User: The surface this antibody covers belongs to a bacterial glutathione S-transferase, possibly to just one domain of it. It is mostly helical and rich in alanine and leucine, with polar and acidic residues around the greasy part and loops at its edge.
Target sequence: MIAPRLEDCVNDLCPITRRPVSPDALTYYKGKVVGFADRQARDTFLAAMLAFETAIQPPPEVRYSMPLKKRQKELEAA
Starting antibody, heavy and light chains: VH: EVQLQQSGAELVRPGASVKLSCKASGYTFTSAAMHWVKQTPVHGLEWIGAIVPYFNFAVYNQKFKGKATLTADISSTTAYMELRSLTSEDSAVYFCISYSPSTGIDYWGQGTTLTVSS VL: DIVMTQSPSSLAVSAGEKVTLSCKSSQSLFYSELQRNLLAWYQQKPGLSPTLLIYWASNRYSGVPDRFTGSGSGTDFTLTITSVQAEDLAVYYCKQSGSPFTFGGGTKLEIK

A model of the two together, with the target as the first chain:
Amino acid sequence: MIAPRLEDCVNDLCPITRRPVSPDALTYYKGKVVGFADRQARDTFLAAMLAFETAIQPPPEVRYSMPLKKRQKELEAA
Amino acid sequence: EVQLQQSGAELVRPGASVKLSCKASGYTFTSAAMHWVKQTPVHGLEWIGAIVPYFNFAVYNQKFKGKATLTADISSTTAYMELRSLTSEDSAVYFCISYSPSTGIDYWGQGTTLTVSS
Amino acid sequence: DIVMTQSPSSLAVSAGEKVTLSCKSSQSLFYSELQRNLLAWYQQKPGLSPTLLIYWASNRYSGVPDRFTGSGSGTDFTLTITSVQAEDLAVYYCKQSGSPFTFGGGTKLEIK
């Protein structure tokens, strides 16, 4: 993997602090290079990203499958 | 030097609640998530949940929803976990863990032993 | 949840021997957003908290002796200890650090 470069960064301002992005605070996100004002802001984003992924519910189409799958497990556990 | 200092051992009765603390120092408290883990001989290491202090955002293992509540106080750099409606199955060693995805490095507190006994 | 399977569950070896511990995950631990395998190895001595040995599958944490080597990617990971010392008596855990954390069941290493 190539290190992210400031010239590829898609944003001028840090989404956390609204200050200008720094070349020391870049990361990949969804195939794009995104930047932050400092390493602390980048670290905060990455921590929050993983937490949100844990909290995200399945899409509506998968939702009907999950209720049936959960129901099956509850019947099997009883 | 990152340090996570956890509160002391607890001996409590069934049905009570307890609030465990984890005092962090040596890093920017708001830039990492604070995780909590339960260790027992039967179940090994189990993830309880995590809090992102910057956003005051907590996420839980479904097994521990309703049992655990995670909070953080930025001014004192302290994370808390409250366990409610205690039973003997809540007896365990509990660890707080500071984890940053950007470094991949985590730091563990020394552990707090909780004993729930009649 | 990602299931982490460690093997063997225990082993005993003589000092100086090479040991290889296995950790397998039920799905890939490579996270494209981070360009890393989010796999770590820990040593837990009796009565103490786990201590970090290896992060990102193969990066040795500061102060960890060179005899500890992490390798692997995707779903198959290995911790190798090339010359076991008496102080290596511990339980070794692997952990995936995506959300949520999940841990292997541990490998107990004893020194004959």
How does this parent sequence sit on the target?

Advisor: The heavy chain covers most of the helical surface. Heavy T28 and S31 meet target Q40, heavy Y54 and F55 reach target I16 and T44, heavy F57 and V59 lie along target A51, and heavy P101 rests on target L46, A47 and L50. Heavy S102 hydrogen-bonds to target D43. From the light chain, E33 packs against target M49, L34 against L46, and S99 hydrogen-bonds to T54 and to the backbone of L50.

These structures are computed, not measured, and every effect I report comes from how a structure prediction model scores the interface. Whether any version really binds is unknown. Residue numbers simply count along each chain.

User: Round 1 is heavy S31Y, a small polar side chain exchanged for a large aromatic one. What happens?

Advisor: Heavy S31Y causes a large drop in predicted affinity, so the parent sequence stays. Serine packs against target Q40, while the tyrosine version has no reliably modelled placement. Tyrosine's bulk is a likely reason, since serine already sits close to the target.

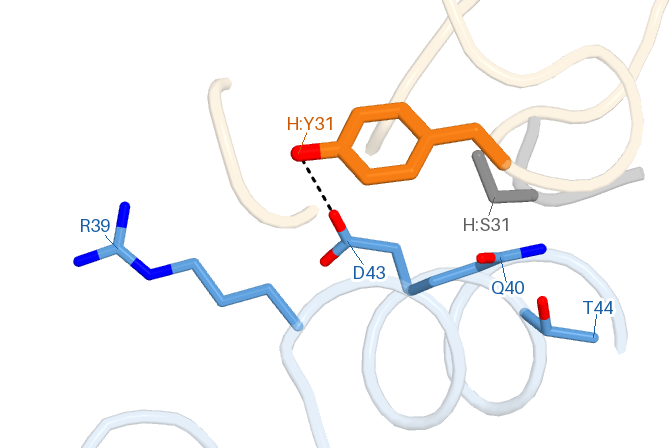
Heavy S31Y near target R39, Q40, D43 and T44, with the old side chain gray, the new one orange and the target blue. Dashes in these pictures mark polar contacts in a single prediction; the text counts only contacts that most of the models share.

User: Round 2 makes four replacements in the parent sequence: heavy S31A + heavy F55L + light L34S + light P100S. How does that set do?

Advisor: The set is predicted to impair binding severely, and it is dropped. In the parent sequence, heavy F55 packs on target I16, T44 and A48, light L34 packs on target L46, and light P100 only grazes target T54. Three of the four replacements shrink a side chain, and lost greasy contact may contribute, but the set can't say which one matters.

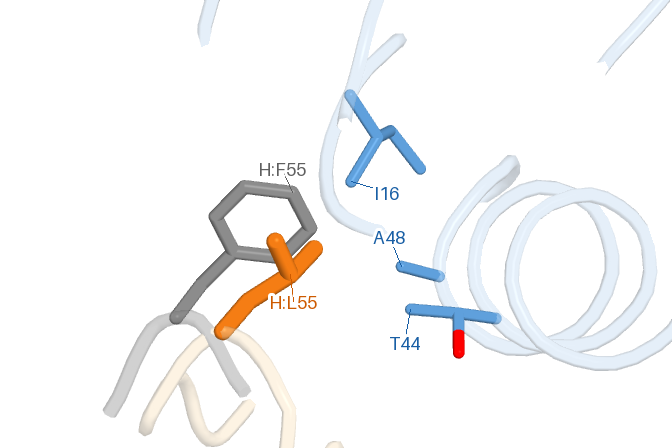
Heavy F55L beside target I16, T44 and A48.

User: Round 3 pairs heavy P101I + light E33M, again on the parent sequence. Both new side chains are greasy. Does that suit the surface?

Advisor: Predicted affinity is much lower with this pair, and the parent sequence is kept. Heavy P101 covers target L46, A47 and L50, and light E33 packs on target M49. The model gives no dependable position for either new side chain. Greasiness alone evidently doesn't rescue the pair, and the contacts don't show which replacement does the harm.

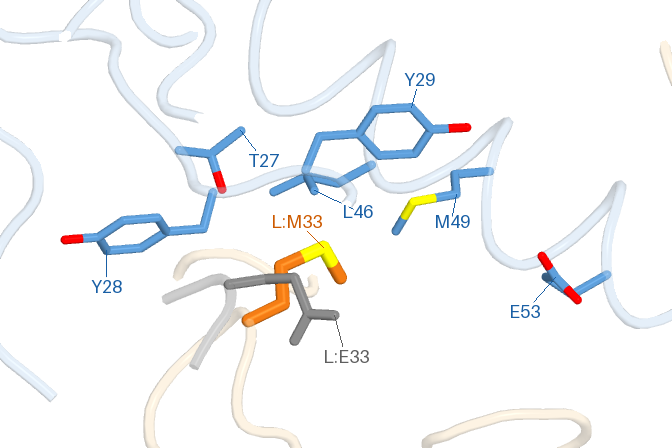
Light E33M near target T27, Y28, Y29, L46, M49 and E53.

User: Round 4 takes only light L34S + light P100A. What is the effect on the parent sequence?

Advisor: Predicted affinity decreases, clearly but less than in the earlier rounds, so neither replacement is carried forward. Light L34 loses its greasy side chain over target L46, which is a plausible cost. Light P100 has only a slight touch on target T54 to lose. Still, the two changes arrive together, so the blame can't be divided.

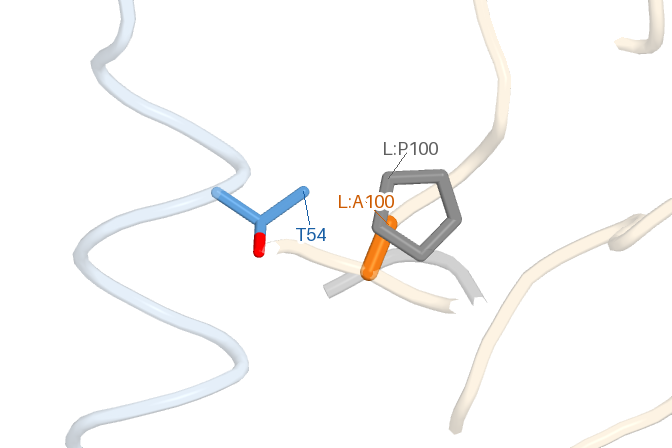
Light P100A beside target T54.

User: Round 5 is a single replacement, heavy P101E. How does a negative charge fare there?

Advisor: Heavy P101E is predicted to impair binding by a large margin, and the parent sequence remains. Proline sits on target L46, A47 and L50, all of them nonpolar. A charged glutamate probably pays a price for being pressed against that greasy surface, although its modelled pose is too uncertain to show where it goes.

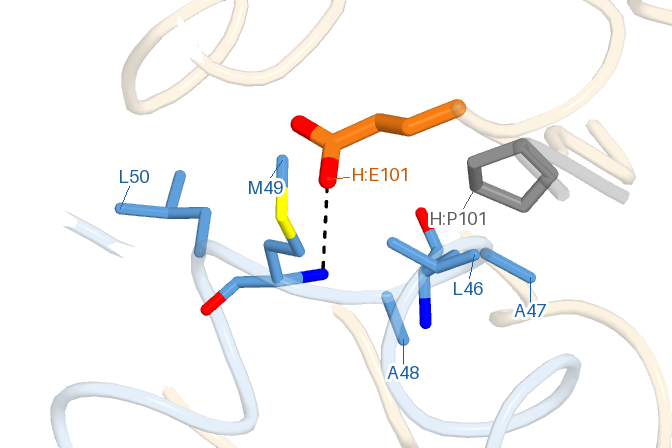
Heavy P101E near target L46, A47, A48, M49 and L50.

User: Round 6 returns to heavy 31 with S31H. Is histidine acceptable beside target Q40?

Advisor: Heavy S31H brings a large decrease in predicted affinity, and the parent sequence stands. Like tyrosine, histidine is much bigger than serine, and the model can't place it with confidence either. Histidine is polar, so size looks like the likelier problem.

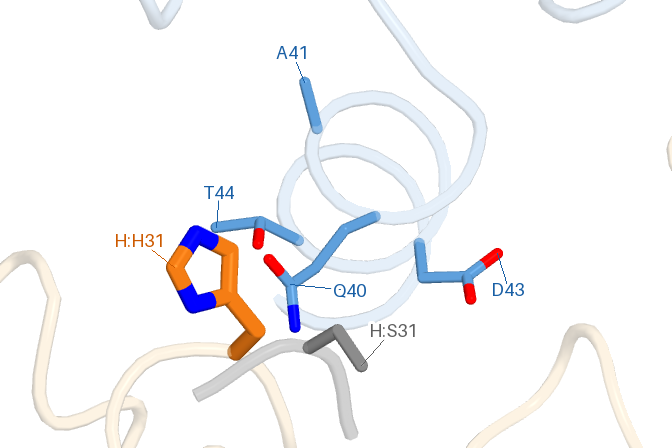
Heavy S31H near target Q40, A41, D43 and T44.

User: Round 7 combines heavy T30I + heavy S100P + heavy P101I + light P100H on the parent sequence. What does the model say?

Advisor: Predicted affinity falls far below that of the parent sequence, which is retained. Before the change, the backbone of heavy T30 hydrogen-bonds to target T44, heavy S100 lightly touches target D43, and heavy P101 covers the L46, A47 and L50 patch. None of the replacements has a trustworthy pose, and four changes at once leave the cause open.

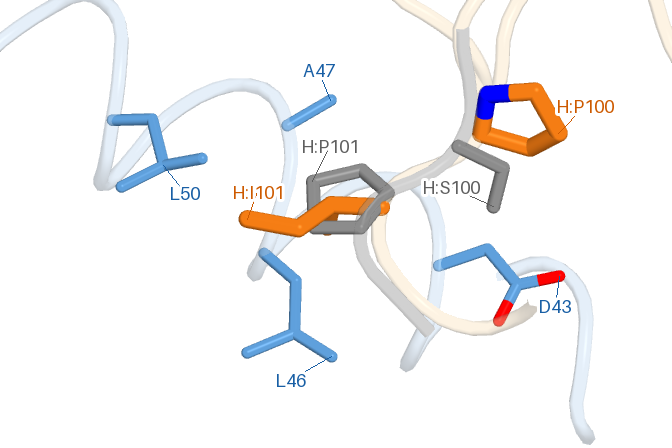
Heavy S100P and P101I, laid onto the earlier pose, near target D43, L46, A47 and L50.

User: Round 8 is heavy S102Y alone. Tyrosine keeps a hydroxyl group, so can it stand in for serine at target D43?

Advisor: It can't, according to the model: predicted affinity is far lower with heavy S102Y, and serine is kept. Serine hydrogen-bonds to target D43, but no equivalent contact is confidently modelled for tyrosine. The likely difficulty is size, as the new side chain is much larger.

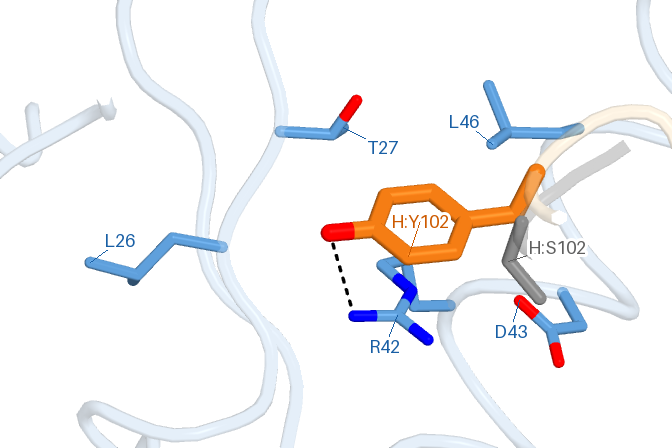
Heavy S102Y near target L26, T27, R42, D43 and L46.

User: Round 9 joins heavy F55W + heavy V59Y + heavy S102L + light L34G. How does this group compare with the parent sequence?

Advisor: The group is predicted to impair binding heavily, so none of it is adopted. It enlarges three heavy side chains: F55, on target I16, T44 and A48; V59, on target A51 and T54; and S102, at target D43. It also strips light L34 from target L46. Crowding and lost greasy contact are both possible, and the round doesn't separate them.

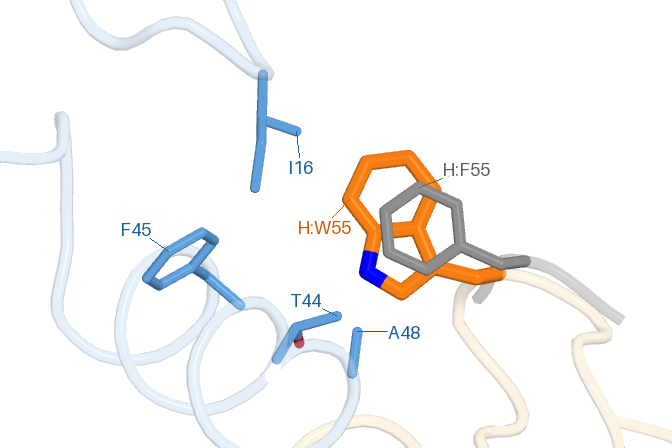
Heavy F55W near target I16, T44, F45 and A48.

User: Round 10 tries heavy Y54G + heavy S102Y + light S99I + light P100E. What becomes of the parent contacts?

Advisor: Predicted affinity decreases greatly, and the parent sequence is unchanged. Heavy Y54 packs on target I16 and T44, contact that glycine has no side chain to make. Light S99 has hydrogen bonds to target T54 and the L50 backbone, which isoleucine's side chain can't form. Heavy S102Y is already predicted to be harmful alone, so this round says little about the other three.

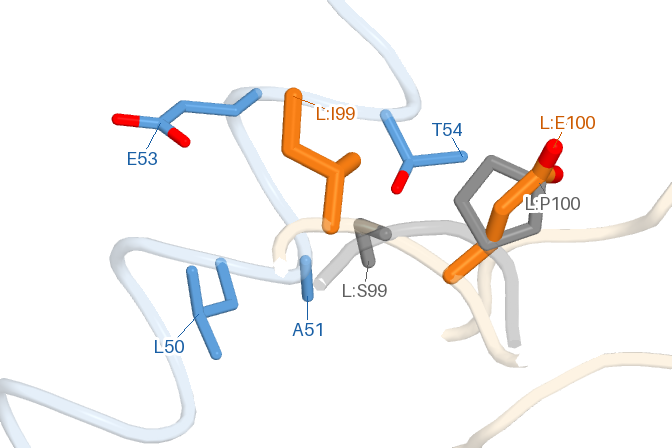
Light S99I and P100E, laid onto the earlier pose, near target L50, A51, E53 and T54.

User: Round 11 places a positive charge at heavy 101, with P101R. Does the sign of the charge matter?

Advisor: Apparently not enough to help: heavy P101R gives a much lower predicted affinity, and proline stays. The surface beneath it, target L46, A47 and L50, is nonpolar, so either charge is probably unwelcome. As with glutamate, the arginine's own position isn't reliably modelled.

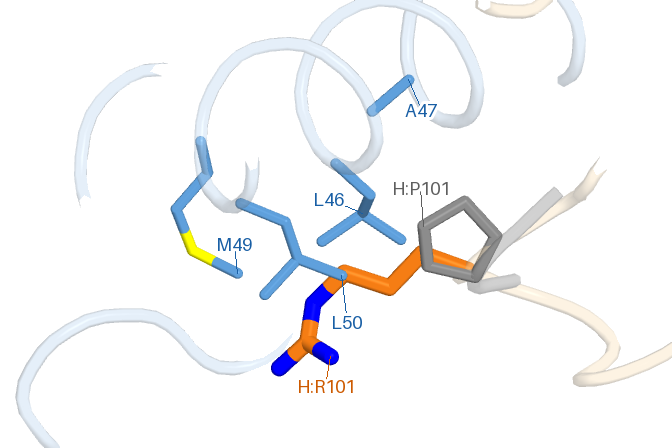
Heavy P101R, laid onto the earlier pose, near target L46, A47, M49 and L50.

User: Round 12 isolates heavy T30I. The parent residue bonds to target T44 through its backbone, so does the side chain matter?

Advisor: It seems to, because predicted affinity is lower with heavy T30I, a plain loss rather than a large one. The parent sequence carries on. Isoleucine still has a backbone that could make such a bond, and threonine's side chain has no listed contact with the target. The contacts therefore don't explain the loss.

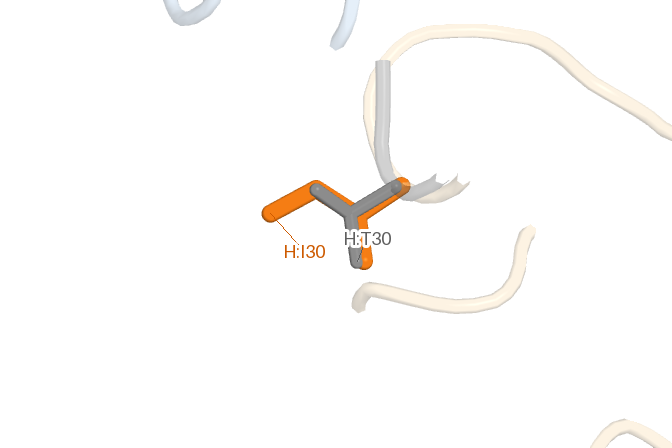
Heavy T30I, laid onto the earlier pose, with no target residue close enough to be drawn.

User: Round 13 changes heavy S100T + heavy P101L + heavy S102K + light S99L. Lysine now faces target D43. What is the result?

Advisor: Together they are predicted to impair binding strongly, and the parent sequence is kept. Opposite charges at heavy 102 and target D43 might attract, but no such contact is confidently modelled. Heavy P101 and light S99 also give up their parent side chains here, so the result is no clean test of the lysine.

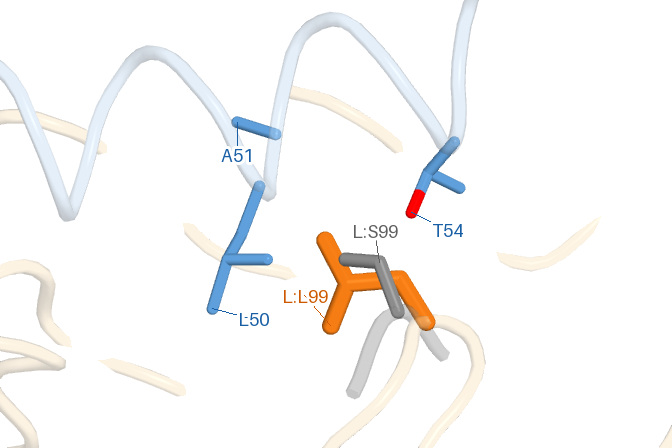
Light S99L, laid onto the earlier pose, near target L50, A51 and T54.

User: Round 14 is light P100G on its own, a ring exchanged for no side chain at all. What does that do near target T54?

Advisor: Light P100G increases predicted affinity, and it becomes part of the new parent sequence. Where proline merely brushes target T54, the glycine backbone hydrogen-bonds to it. Nearby, light E33 gains a backbone hydrogen bond to target T27 and packs on Y29, while light Q35 packs on Y28. Light S99 loses its hydrogen bonds to T54 and the L50 backbone. Glycine's small size may let the backbone come closer.

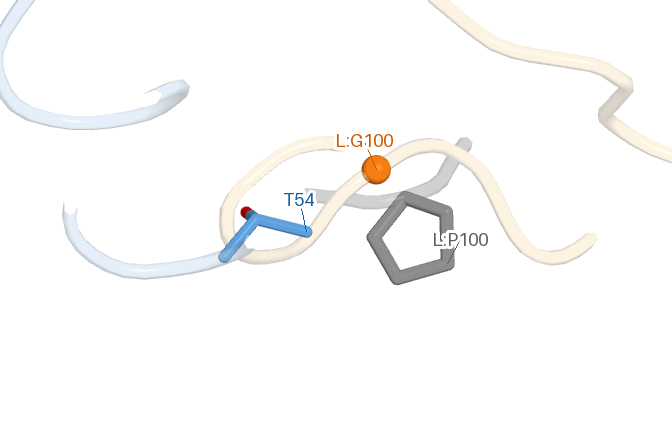
Light P100G beside target T54.

User: Round 15 builds on that with light E33D + light S99I. One replacement shortens an acid, and the other puts a greasy side chain where serine was. How do they do?

Advisor: Predicted affinity is higher again, and both replacements join the parent sequence. Light E33 sits close to target E53, which has the same charge. Light D33 instead packs on target Y28 and Y29, and its side chain hydrogen-bonds to the backbone of K30 and G31. Light I99 packs on target T54 and Q57, which serine by now only grazes. Both sets of contacts look useful, but the gain belongs to the pair.

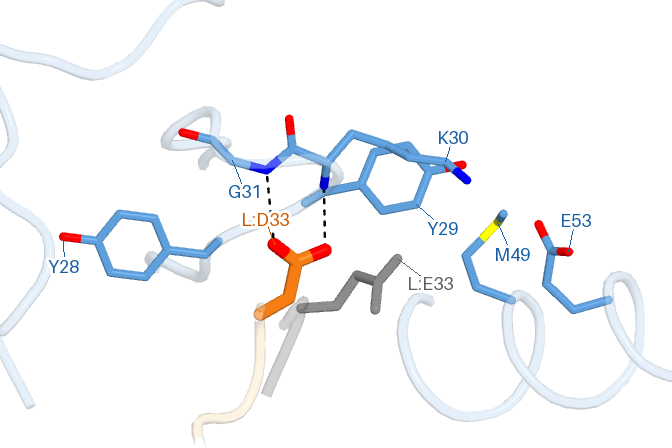
Light E33D near target Y28, Y29, K30, G31, M49 and E53.

User: Round 16 tests heavy S31T + light R36E on the updated parent sequence. Is threonine small enough, and does the charge reversal matter?

Advisor: Predicted affinity is essentially unchanged, so the parent sequence stays as it is. Heavy T31 packs on target Q40 just as serine does, in keeping with its modest size. Light R36 has only a faint touch on target M1, and glutamate has no lasting contact, so there is little to lose.

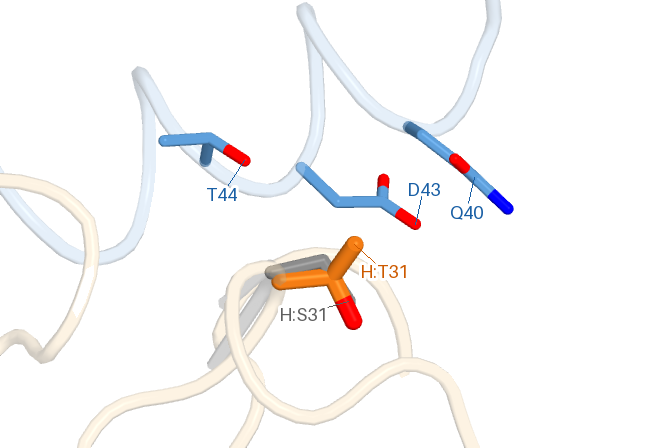
Heavy S31T near target Q40, D43 and T44.

User: Round 17 is heavy S31Y + heavy A32L + light R36T + light G100T. What happens to the parent sequence with these four?

Advisor: Predicted affinity drops sharply, and all four are rejected. Heavy S31Y is harmful alone in the original background, and its bulk may be a problem here too. Light G100T also alters the residue whose backbone bonds to target T54. The round can't apportion the loss, and the new side chains lack a clear modelled position.

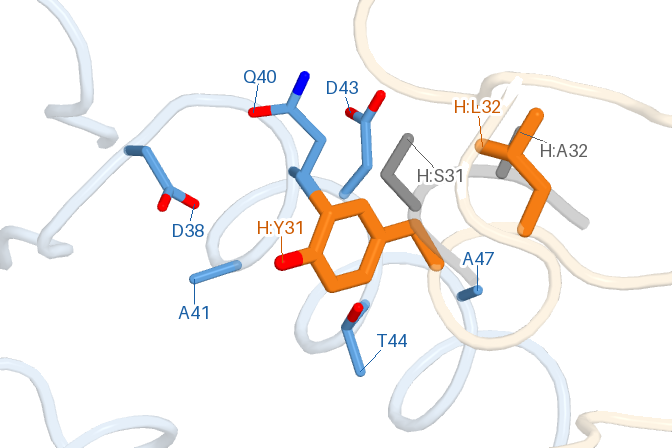
Heavy S31Y and A32L near target D38, Q40, A41, D43, T44 and A47.

User: Round 18 makes heavy A33S + heavy S102A + light F30Y + light Y31L. Heavy S102A removes the hydroxyl that bonds to target D43. Is that costly?

Advisor: Not visibly within this set, which is predicted to improve binding and becomes the parent sequence. Heavy A102 still packs on target D43, though the hydrogen bond is gone. Light L31 now lightly touches target L50, and the side chain of light Q35 gains a hydrogen bond to the I2 backbone. Heavy S33 touches target A47 much as alanine does, light Y30 has no steady contact, and heavy F57 loses A55. Nothing here singles out which replacement helps.

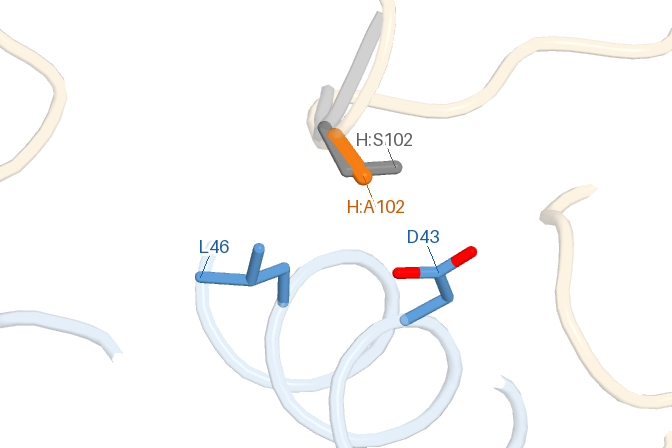
Heavy S102A near target D43 and L46.

User: With every round told, which sequence is the overall best?

Advisor: It is the round 18 sequence, which carries light P100G, light E33D + light S99I, and the four replacements just described. Its predicted affinity is far higher than that of the starting antibody, and its interface is modelled with confidence.
Final antibody, heavy and light chains: VH: EVQLQQSGAELVRPGASVKLSCKASGYTFTSASMHWVKQTPVHGLEWIGAIVPYFNFAVYNQKFKGKATLTADISSTTAYMELRSLTSEDSAVYFCISYSPATGIDYWGQGTTLTVSS VL: DIVMTQSPSSLAVSAGEKVTLSCKSSQSLYLSDLQRNLLAWYQQKPGLSPTLLIYWASNRYSGVPDRFTGSGSGTDFTLTITSVQAEDLAVYYCKQSGIGFTFGGGTKLEIK

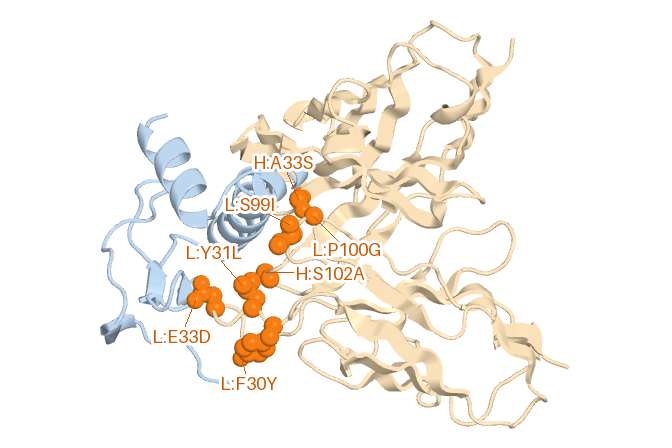
The whole final complex, with the target pale blue, the antibody pale orange and the side chains that differ from the start shown as orange spheres.

User: So what does this target want from a binder?

Advisor: The predictions favor a greasy, closely fitted heavy chain over the helices, with a light chain that bonds to the edge.

At heavy 101, they favor proline over target L46, A47 and L50. Either charge is strongly disfavored there, and isoleucine and leucine appear only in losing combinations. Heavy 31, beside target Q40, favors something small: serine or threonine, not tyrosine or histidine. Heavy 102, at target D43, also favors a small residue. Serine and alanine both appear in good versions, while tyrosine is predicted to be harmful by itself. Heavy T30 is worth keeping, although its contacts don't say why.

Aromatic side chains at heavy 54, 55 and 57 and valine at 59 supply much of the packing. Replacements at 54, 55 and 59 appear only in losing groups, so keeping the originals is sensible but not proven. The same doubt applies to light L34 over target L46.

On the light chain, glycine at 100 is the clearest gain, with its backbone bonded to target T54. Aspartate at 33 suits the backbone of target K30 and G31, and isoleucine at 99 packs on T54 and Q57, but those two are tested as a winning pair only. Above all, the predictions warn against bulk at heavy 31 and 102, and against charge at heavy 101.